Researcher: The target is a DUF1643 domain-containing protein from Dolichocephalovirinae: MTAITSHAILSEENPPLYRYWLERVWDDALPVMVWVMLNPSTADHTVNDPTILACMDFARRNGCGSIAVVNLYGFRSPHPKVMKAAKDPIGDLTYDHLQKAMRMVKDRPGSLAICGWGNGDFNYMALGLRRHAQDAGVTLHCFGVTKDGSPKHPLARGLHRIPRDTPPQPYTIV

The starting minibinder is: MGIRTEKNQKEFMKSVIFMVKDLLKQGQVEAAFSLVEEVKPYFTEKNYEKLKKEARKAYEEWLKSQ

Predicted complex (target, then binder):
């Protein structure tokens, strides 16, 4: 395994309540794979949890040299119900980083924007992503959709499991 | 619950209006107004009135283009 540069943008609380950006770089000459997820877990920027390892694996297999992870909600929690019950599930910089991620994909040929927030009720925050992607001229992708049309999470299990050689497909937020 | 900051409410409003305009372009007038009703809980009363005003303006402009 080659050396990997790691970077995160967190809110100022201790411990931080929000994560706006997570980045892993193993080859800066290659394109980026951006992942748009539901919300960050409580793992910090120095720890690769199973979701981050899966995102990196998909990125390597698709010719990318880095991942950047952004979210529909910035509030850090392993439990979406806890996140949605927070006083501010979004956080101040979430929209800024969604926009930044779309510009990064547009500016770097061969890069991909992957939706991976999984099954659930998220339509209103995904409208922001739809706007930023269209404004930047970026086509969103995913590695598959659930029965209700949501983009599969990289660790989806059972019938929704993503075979490792699955190619990304265009994804339209509806 | 909601969208707590003024900054985030303004950004969300822009995204809702963006989708309203897109639905109108597709001729989906009922869907556009249903979206406006569905998002009411995420706004303060003041900002929801602004959203409704902007959605009405988008609809009127769309009507003129027909």
């Amino acid at each position: 395994m080659t050396a990997i540069t790691s970077h995160a943008i967190l809110s100022e609380e201790n411990p931080p309540l929000y994560r706006y950006w997570l980045e892993r770089v193993w080859d800066d000459a290659l394109p980026v794979m951006v992942w748009v997820m539901l919300n960050p877990s409580t793992a910090d920027h120095t720890v690769n949890d199973p979701t981050i390892l899966a995102c990196m694996d998909f990125a390597r297999r698709n010719g990318c040299g880095s991942i950047a992870v952004v979210n529909l909600y910035g509030f850090r929690s392993p439990h979406p119900k806890v996140m949605k019950a927070a006083k501010d599930p979004i956080g101040d910089l979430t929209y800024d980083h969604l926009q930044k991620a779309m510009r990064m994909v547009k500016d770097r040929p061969g890069s991909l924007a992957i939706c991976g927030w999984g099954n659930g009720d998220f339509n209103y925050m995904a409208l922001g992503l739809r706007r930023h992607a269209q404004d930047a001229g970026v086509t969103l992708h995913c590695f598959g959709v659930t029965k209700d049309g949501s983009p599969k999470h990289p660790l989806a299990r059972g019938l929704h499991r993503i075979p490792r050689d699955t190619p990304p497909q265009p994804y339209t937020i509806v | 619950m909601g969208i707590r900051t003024e900054k985030n409410q303004k950004e969300f409003m822009k995204s809702v209006i963006f989708m309203v305009k897109d639905l109108l372009k597709q001729g989906q007038v009922e869907a556009a107004f249903s979206l406006v009703e569905e998002v009411k809980p995420y706004f303060t009363e003041k900002n929801y009135e602004k959203l409704k005003k902007e959605a009405r303006k988008a609809y009127e402009e769309w009507l003129k283009s027909q």

Modeller: Every structure and binding outcome here comes from computation rather than experiment.

Researcher: Do the binder edits M to L at position 13 and M to H at position 19 together make the association less stable?

Modeller: No, predicted stability is about the same, so the starting design remains the incumbent. Neither side chain at 13 makes lasting target contact. H19 rests against target L127 and R130, as methionine does, and adds a hydrogen bond to L127's backbone, while binder K14 loses contact with target R131.

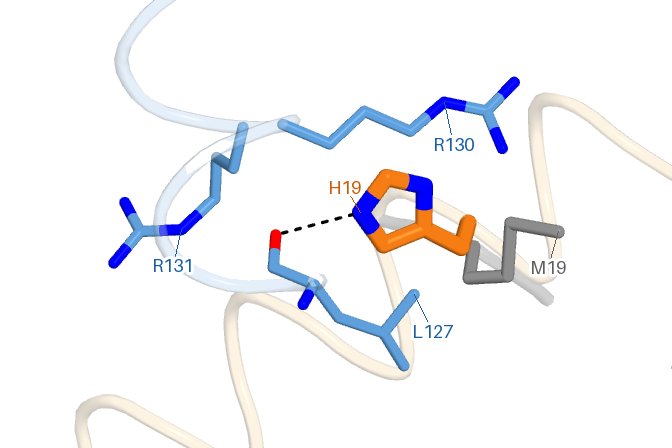
M to H at position 19, with the old side chain gray, the new one orange, and target L127, R130 and R131 blue. Throughout, dashed lines are the polar contacts of just the one model drawn; the text follows the consensus of the predictions, so the two can differ.

Researcher: Would Y to Q at position 42 improve on the incumbent?

Modeller: No, it is a large predicted setback. Y42, on the binder's second helix, lies against target Y124. The mutant cannot be placed reliably, suggesting that this aromatic contact matters.

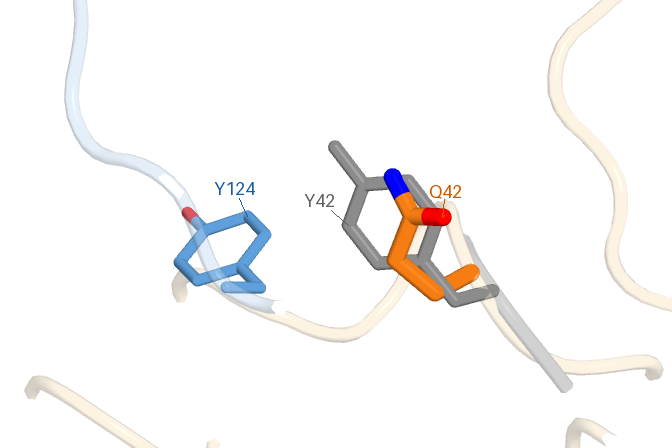
Y to Q at position 42, with target Y124.

Researcher: What is your verdict on I to G at position 3: help, hindrance or neither?

Modeller: A major hindrance to predicted binding, with no dependable pose. I3, in the binder's opening loop, touches target I90. Glycine removes that hydrophobic side chain and may loosen the loop.

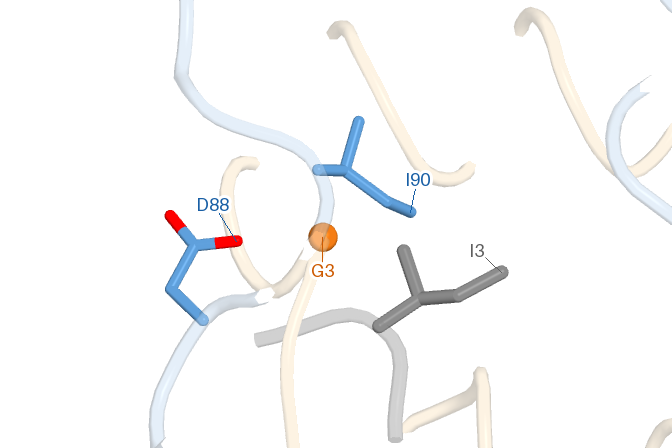
I to G at position 3, with target D88 and I90.

Researcher: Were the binder to carry M to V at position 1 and K to N at position 7, how would it fare?

Modeller: Likely far worse, and its modelled placement is uncertain. Binder M1 has no stable contact, whereas K7, on the first helix, forms a salt bridge with target D96 and hydrogen-bonds to target D92's backbone. Losing lysine is the likelier cause, though neither edit is isolated.

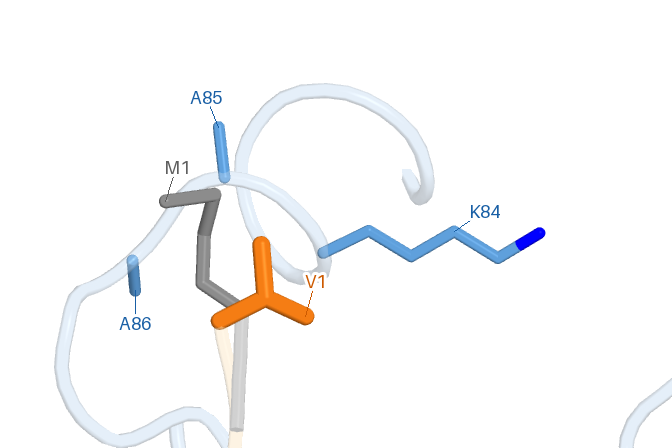
M to V at position 1, with target K84, A85 and A86.

Researcher: Does S to D at position 15 destabilize the association?

Modeller: No, it is predicted to become far more stable, and this mutant becomes the incumbent. On the first helix, serine touches target L127 and hydrogen-bonds to R131. Aspartate forms a salt bridge with that arginine, hydrogen-bonds to target Y95, and sits against Y95 and G128. Its negative charge plausibly suits R131 better. Binder E11 also gains a hydrogen bond to target Q99.

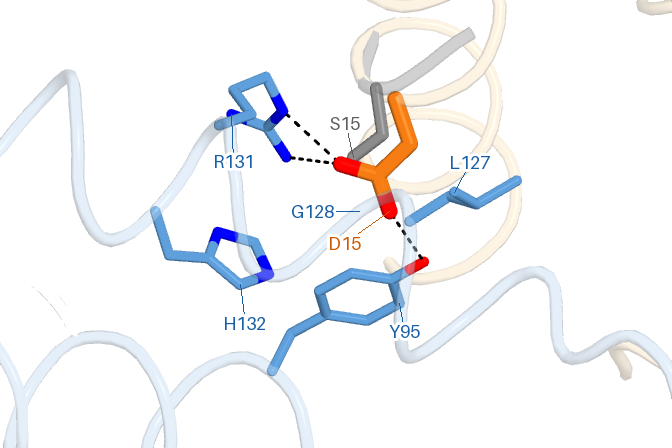
S to D at position 15, with target Y95, L127, G128 and R131.

Researcher: Would swapping in G to K at position 2 improve our hit?

Modeller: Yes, a predicted improvement, and it is carried forward. The loop glycine only grazes target K87 and lysine holds no lasting contact, so the contacts don't explain the gain.

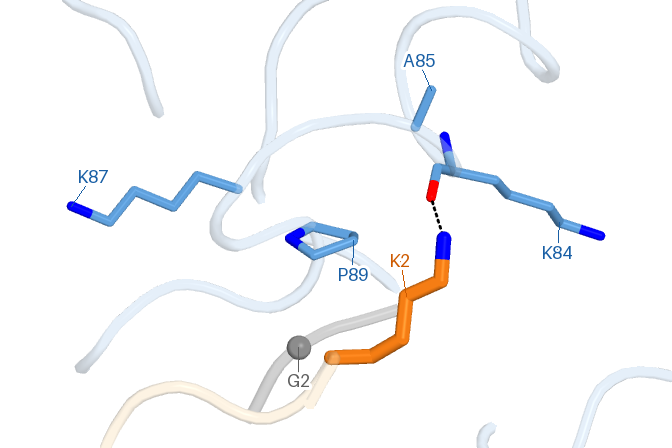
G to K at position 2, with target K84, K87 and P89.

Researcher: Is M to L at position 19 a help, a hindrance or neither?

Modeller: A large predicted hindrance, so the incumbent stays. Both side chains touch target L127. Binder E11 loses hydrogen bonds to target Q99 and R131, and binder D15 stops packing against target Y95, but binder K7 and D15 gain other contacts. These mixed changes don't clearly explain the drop.

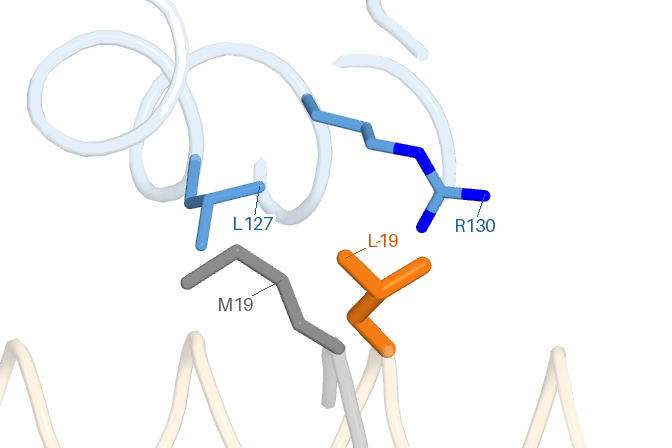
M to L at position 19, with target L127 and R130.

Researcher: How would the binder fare with F to N at position 18 plus M to L at position 19?

Modeller: Better, by prediction, and both edits join the incumbent. On the first helix, F18 lies against target R130, R131 and Q134. N18 keeps the R131 contact and hydrogen-bonds to the other two, while binder L19 touches target V174 as well as L127. Since leucine alone does badly, asparagine makes the difference here, probably by matching this polar patch.

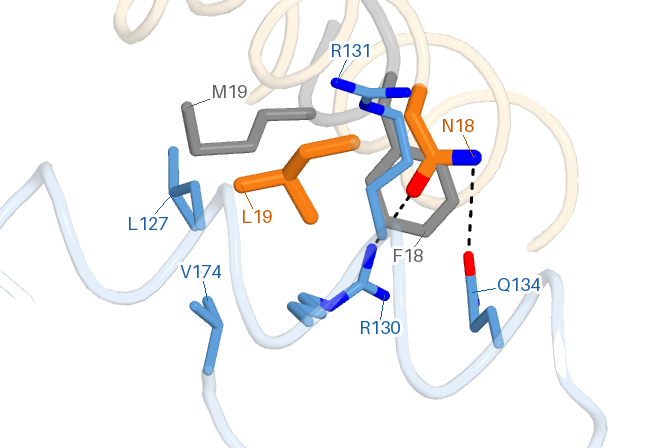
F to N at position 18 and M to L at position 19, with target L127, R130, R131, Q134 and V174.

Researcher: Does E to V at position 11 make the complex less stable?

Modeller: Yes, far less stable in the prediction, with no trustworthy pose. E11, on the first helix, leans on target Y95 and forms a salt bridge with target R131. Valine has neither its reach nor its charge.

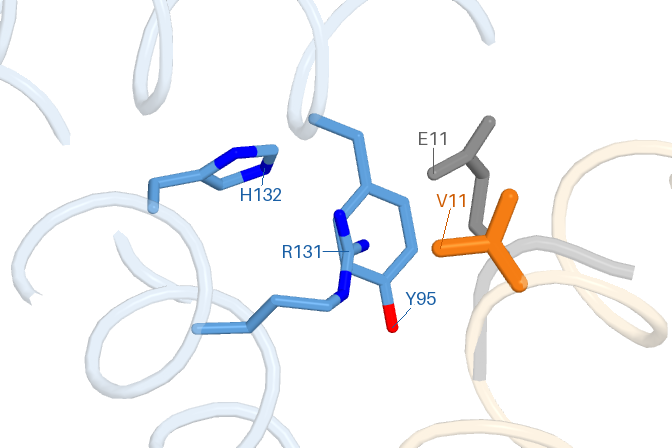
E to V at position 11, with target Y95, R131 and H132.

Researcher: Would D to E at position 22 be an upgrade?

Modeller: No, a predicted setback. Either acid at this first-helix position makes a salt bridge with target R130 and a hydrogen bond to target Q134, leaving the preference unexplained.

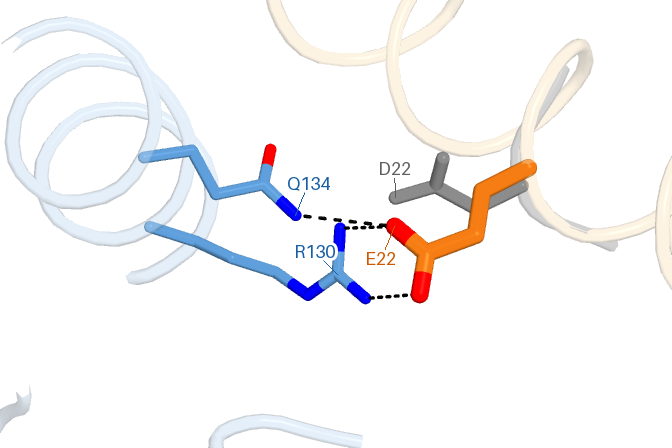
D to E at position 22, with target R130 and Q134.

Researcher: What is your verdict on E to I at position 11?

Modeller: A severe hindrance to modelled binding, and the mutant has no reliable placement. Isoleucine cannot replace glutamate's salt bridge to target R131, and hydrophobic bulk near target Y95 apparently doesn't compensate.

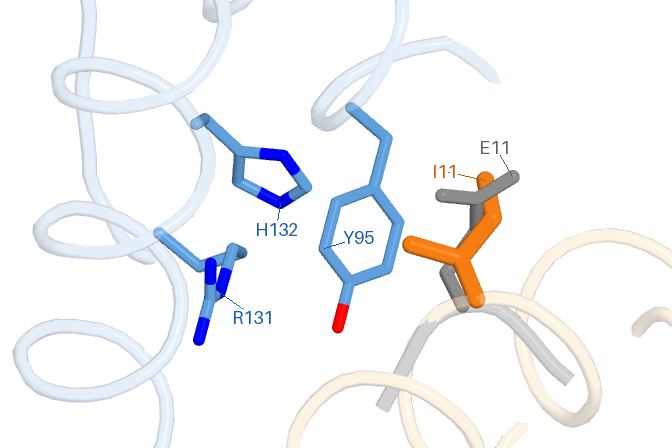
E to I at position 11, with target Y95, R131 and H132.

Researcher: Were the binder to carry T to V at position 5, how would it compare?

Modeller: It is expected to bind far worse. Threonine only brushes target D88 and D92, whereas valine settles against D88. Binder R4 and N8 gain contacts, but binder I3, R4 and K7 lose theirs with target I90, D88 and D96, respectively. The opening loop seems to rearrange at a cost.

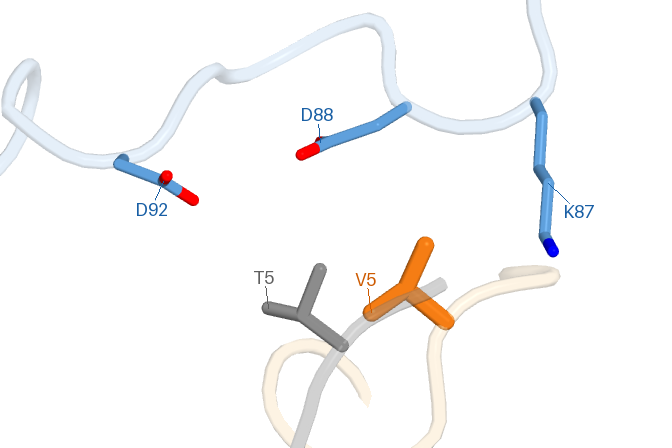
T to V at position 5, with target K87, D88 and D92.

Researcher: Do F to M at position 12 and N to L at position 18 weaken the association?

Modeller: Yes, computed stability falls sharply. F12, on the first helix, touches target Y124 and M125, while methionine keeps only Y124. Binder L18 still touches target R131 but cannot make asparagine's hydrogen bonds, and binder D22 loses its bond to target Q134. Either edit could be responsible.

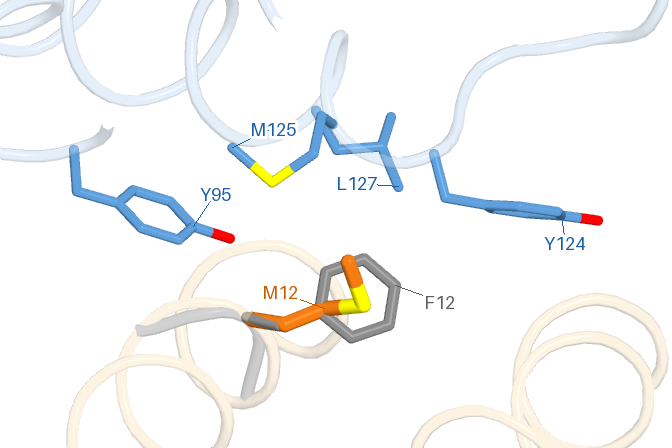
F to M at position 12, with target Y95, Y124, M125 and L127.

Researcher: Would N to S at position 18 improve on the incumbent?

Modeller: No, it is predicted to be a lateral change, so N18 stays. Serine keeps the contact with target R131 and the hydrogen bond to Q134. It loses the bond to target R130, but binder L19 and D22 now press against that arginine, perhaps compensating.

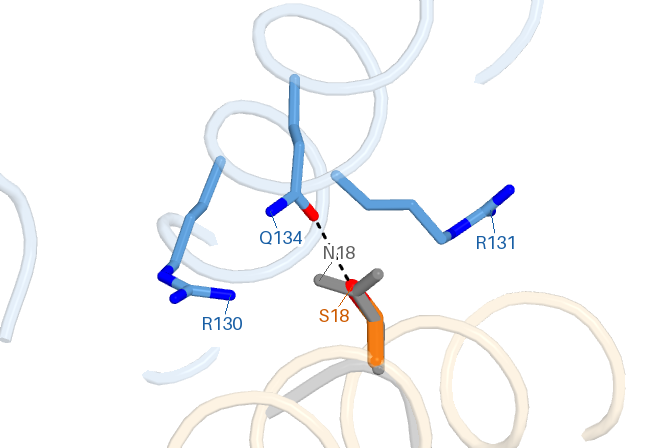
N to S at position 18, with target R130, R131 and Q134.

Researcher: Do F to Y at position 12 and E to L at position 38 help, hinder or neither?

Modeller: They greatly hinder predicted binding, leaving the pose uncertain. Tyrosine adds a hydroxyl where F12 meets target Y124 and M125, and leucine removes the hydrogen bond from E38, on the binder's second helix, to Y124. Their effects cannot be separated.

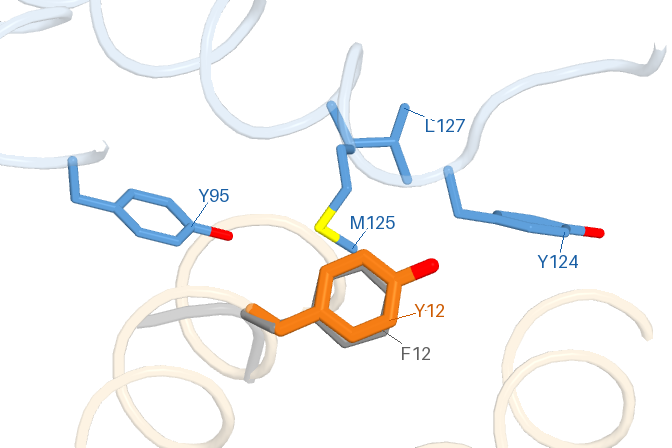
F to Y at position 12, overlaid on the incumbent's pose, with target Y95, Y124, M125 and L127.

Researcher: How would a mutant with E to D at position 11 fare?

Modeller: Far worse, by prediction. Aspartate still touches target Y95 but loses the salt bridge to R131, and binder D15 loses its contacts with Y95. Alongside valine and isoleucine, this suggests that position 11 needs both charge and length.

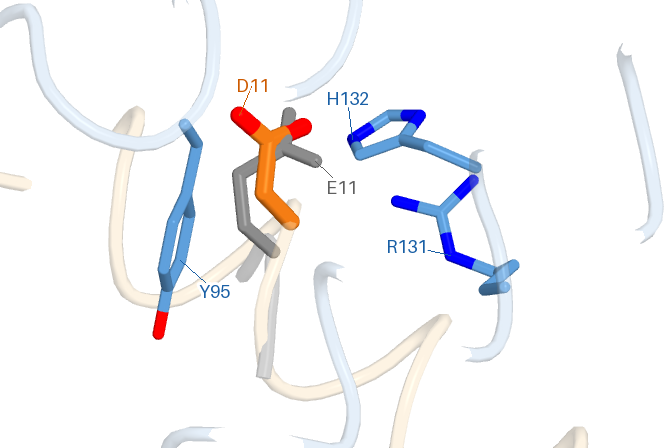
E to D at position 11, with target Y95, R131 and H132.

Researcher: Do R to F at position 4 and D to S at position 15 make the association less stable?

Modeller: Yes, predicted stability drops. Binder R4 hydrogen-bonds to the target backbone at A86 and K87, whereas phenylalanine lies against target I90 instead. Serine gives up target Y95 and G128 and trades the R131 salt bridge for a hydrogen bond. That reverses an earlier gain, but phenylalanine's own effect is unknown.

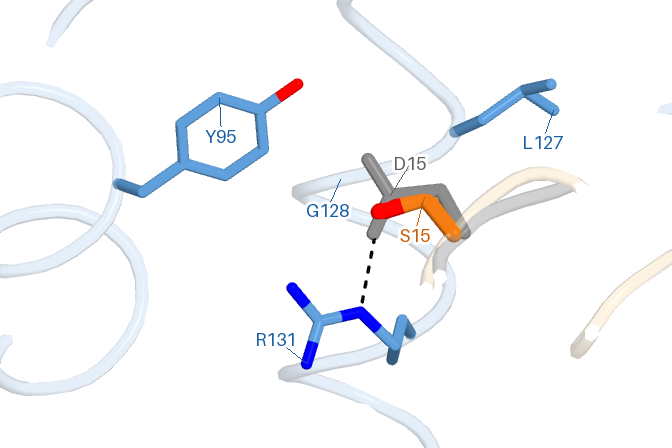
D to S at position 15, with target Y95, L127, G128 and R131.

Researcher: Which design is best overall?

Modeller: The incumbent, with G to K at position 2, S to D at 15, F to N at 18 and M to L at 19. It has a confidently modelled interface and is predicted to bind far better than the start: MKIRTEKNQKEFMKDVINLVKDLLKQGQVEAAFSLVEEVKPYFTEKNYEKLKKEARKAYEEWLKSQ

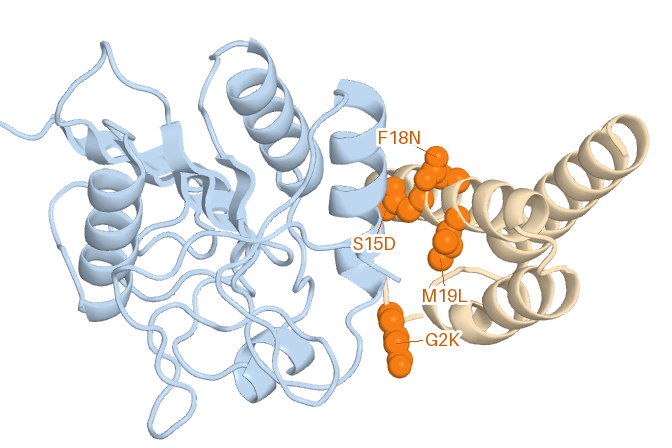
The final complex, with the target pale blue, the binder pale orange and the changed side chains as orange spheres.

Researcher: What does this target want from a binder?

Modeller: The predictions favor acids of the right length along the first helix: glutamate at 11 and aspartate at 15 facing target R131 and Y95, and aspartate at 22 facing target R130. Position 18 suits a small hydrogen-bonding side chain, asparagine or serine, near target Q134.

They also favor keeping binder F12, E38 and Y42 around target Y124, hydrophobic I3 against target I90, and basic R4 and K7 along the target stretch from A86 to D96. Of these, only binder I3 and Y42 are tested alone. Lysine at binder position 2 helps for no evident reason.

They argue against shortening or neutralizing binder E11, lengthening D22, putting valine at 5, or introducing leucine at 19 while phenylalanine remains at 18.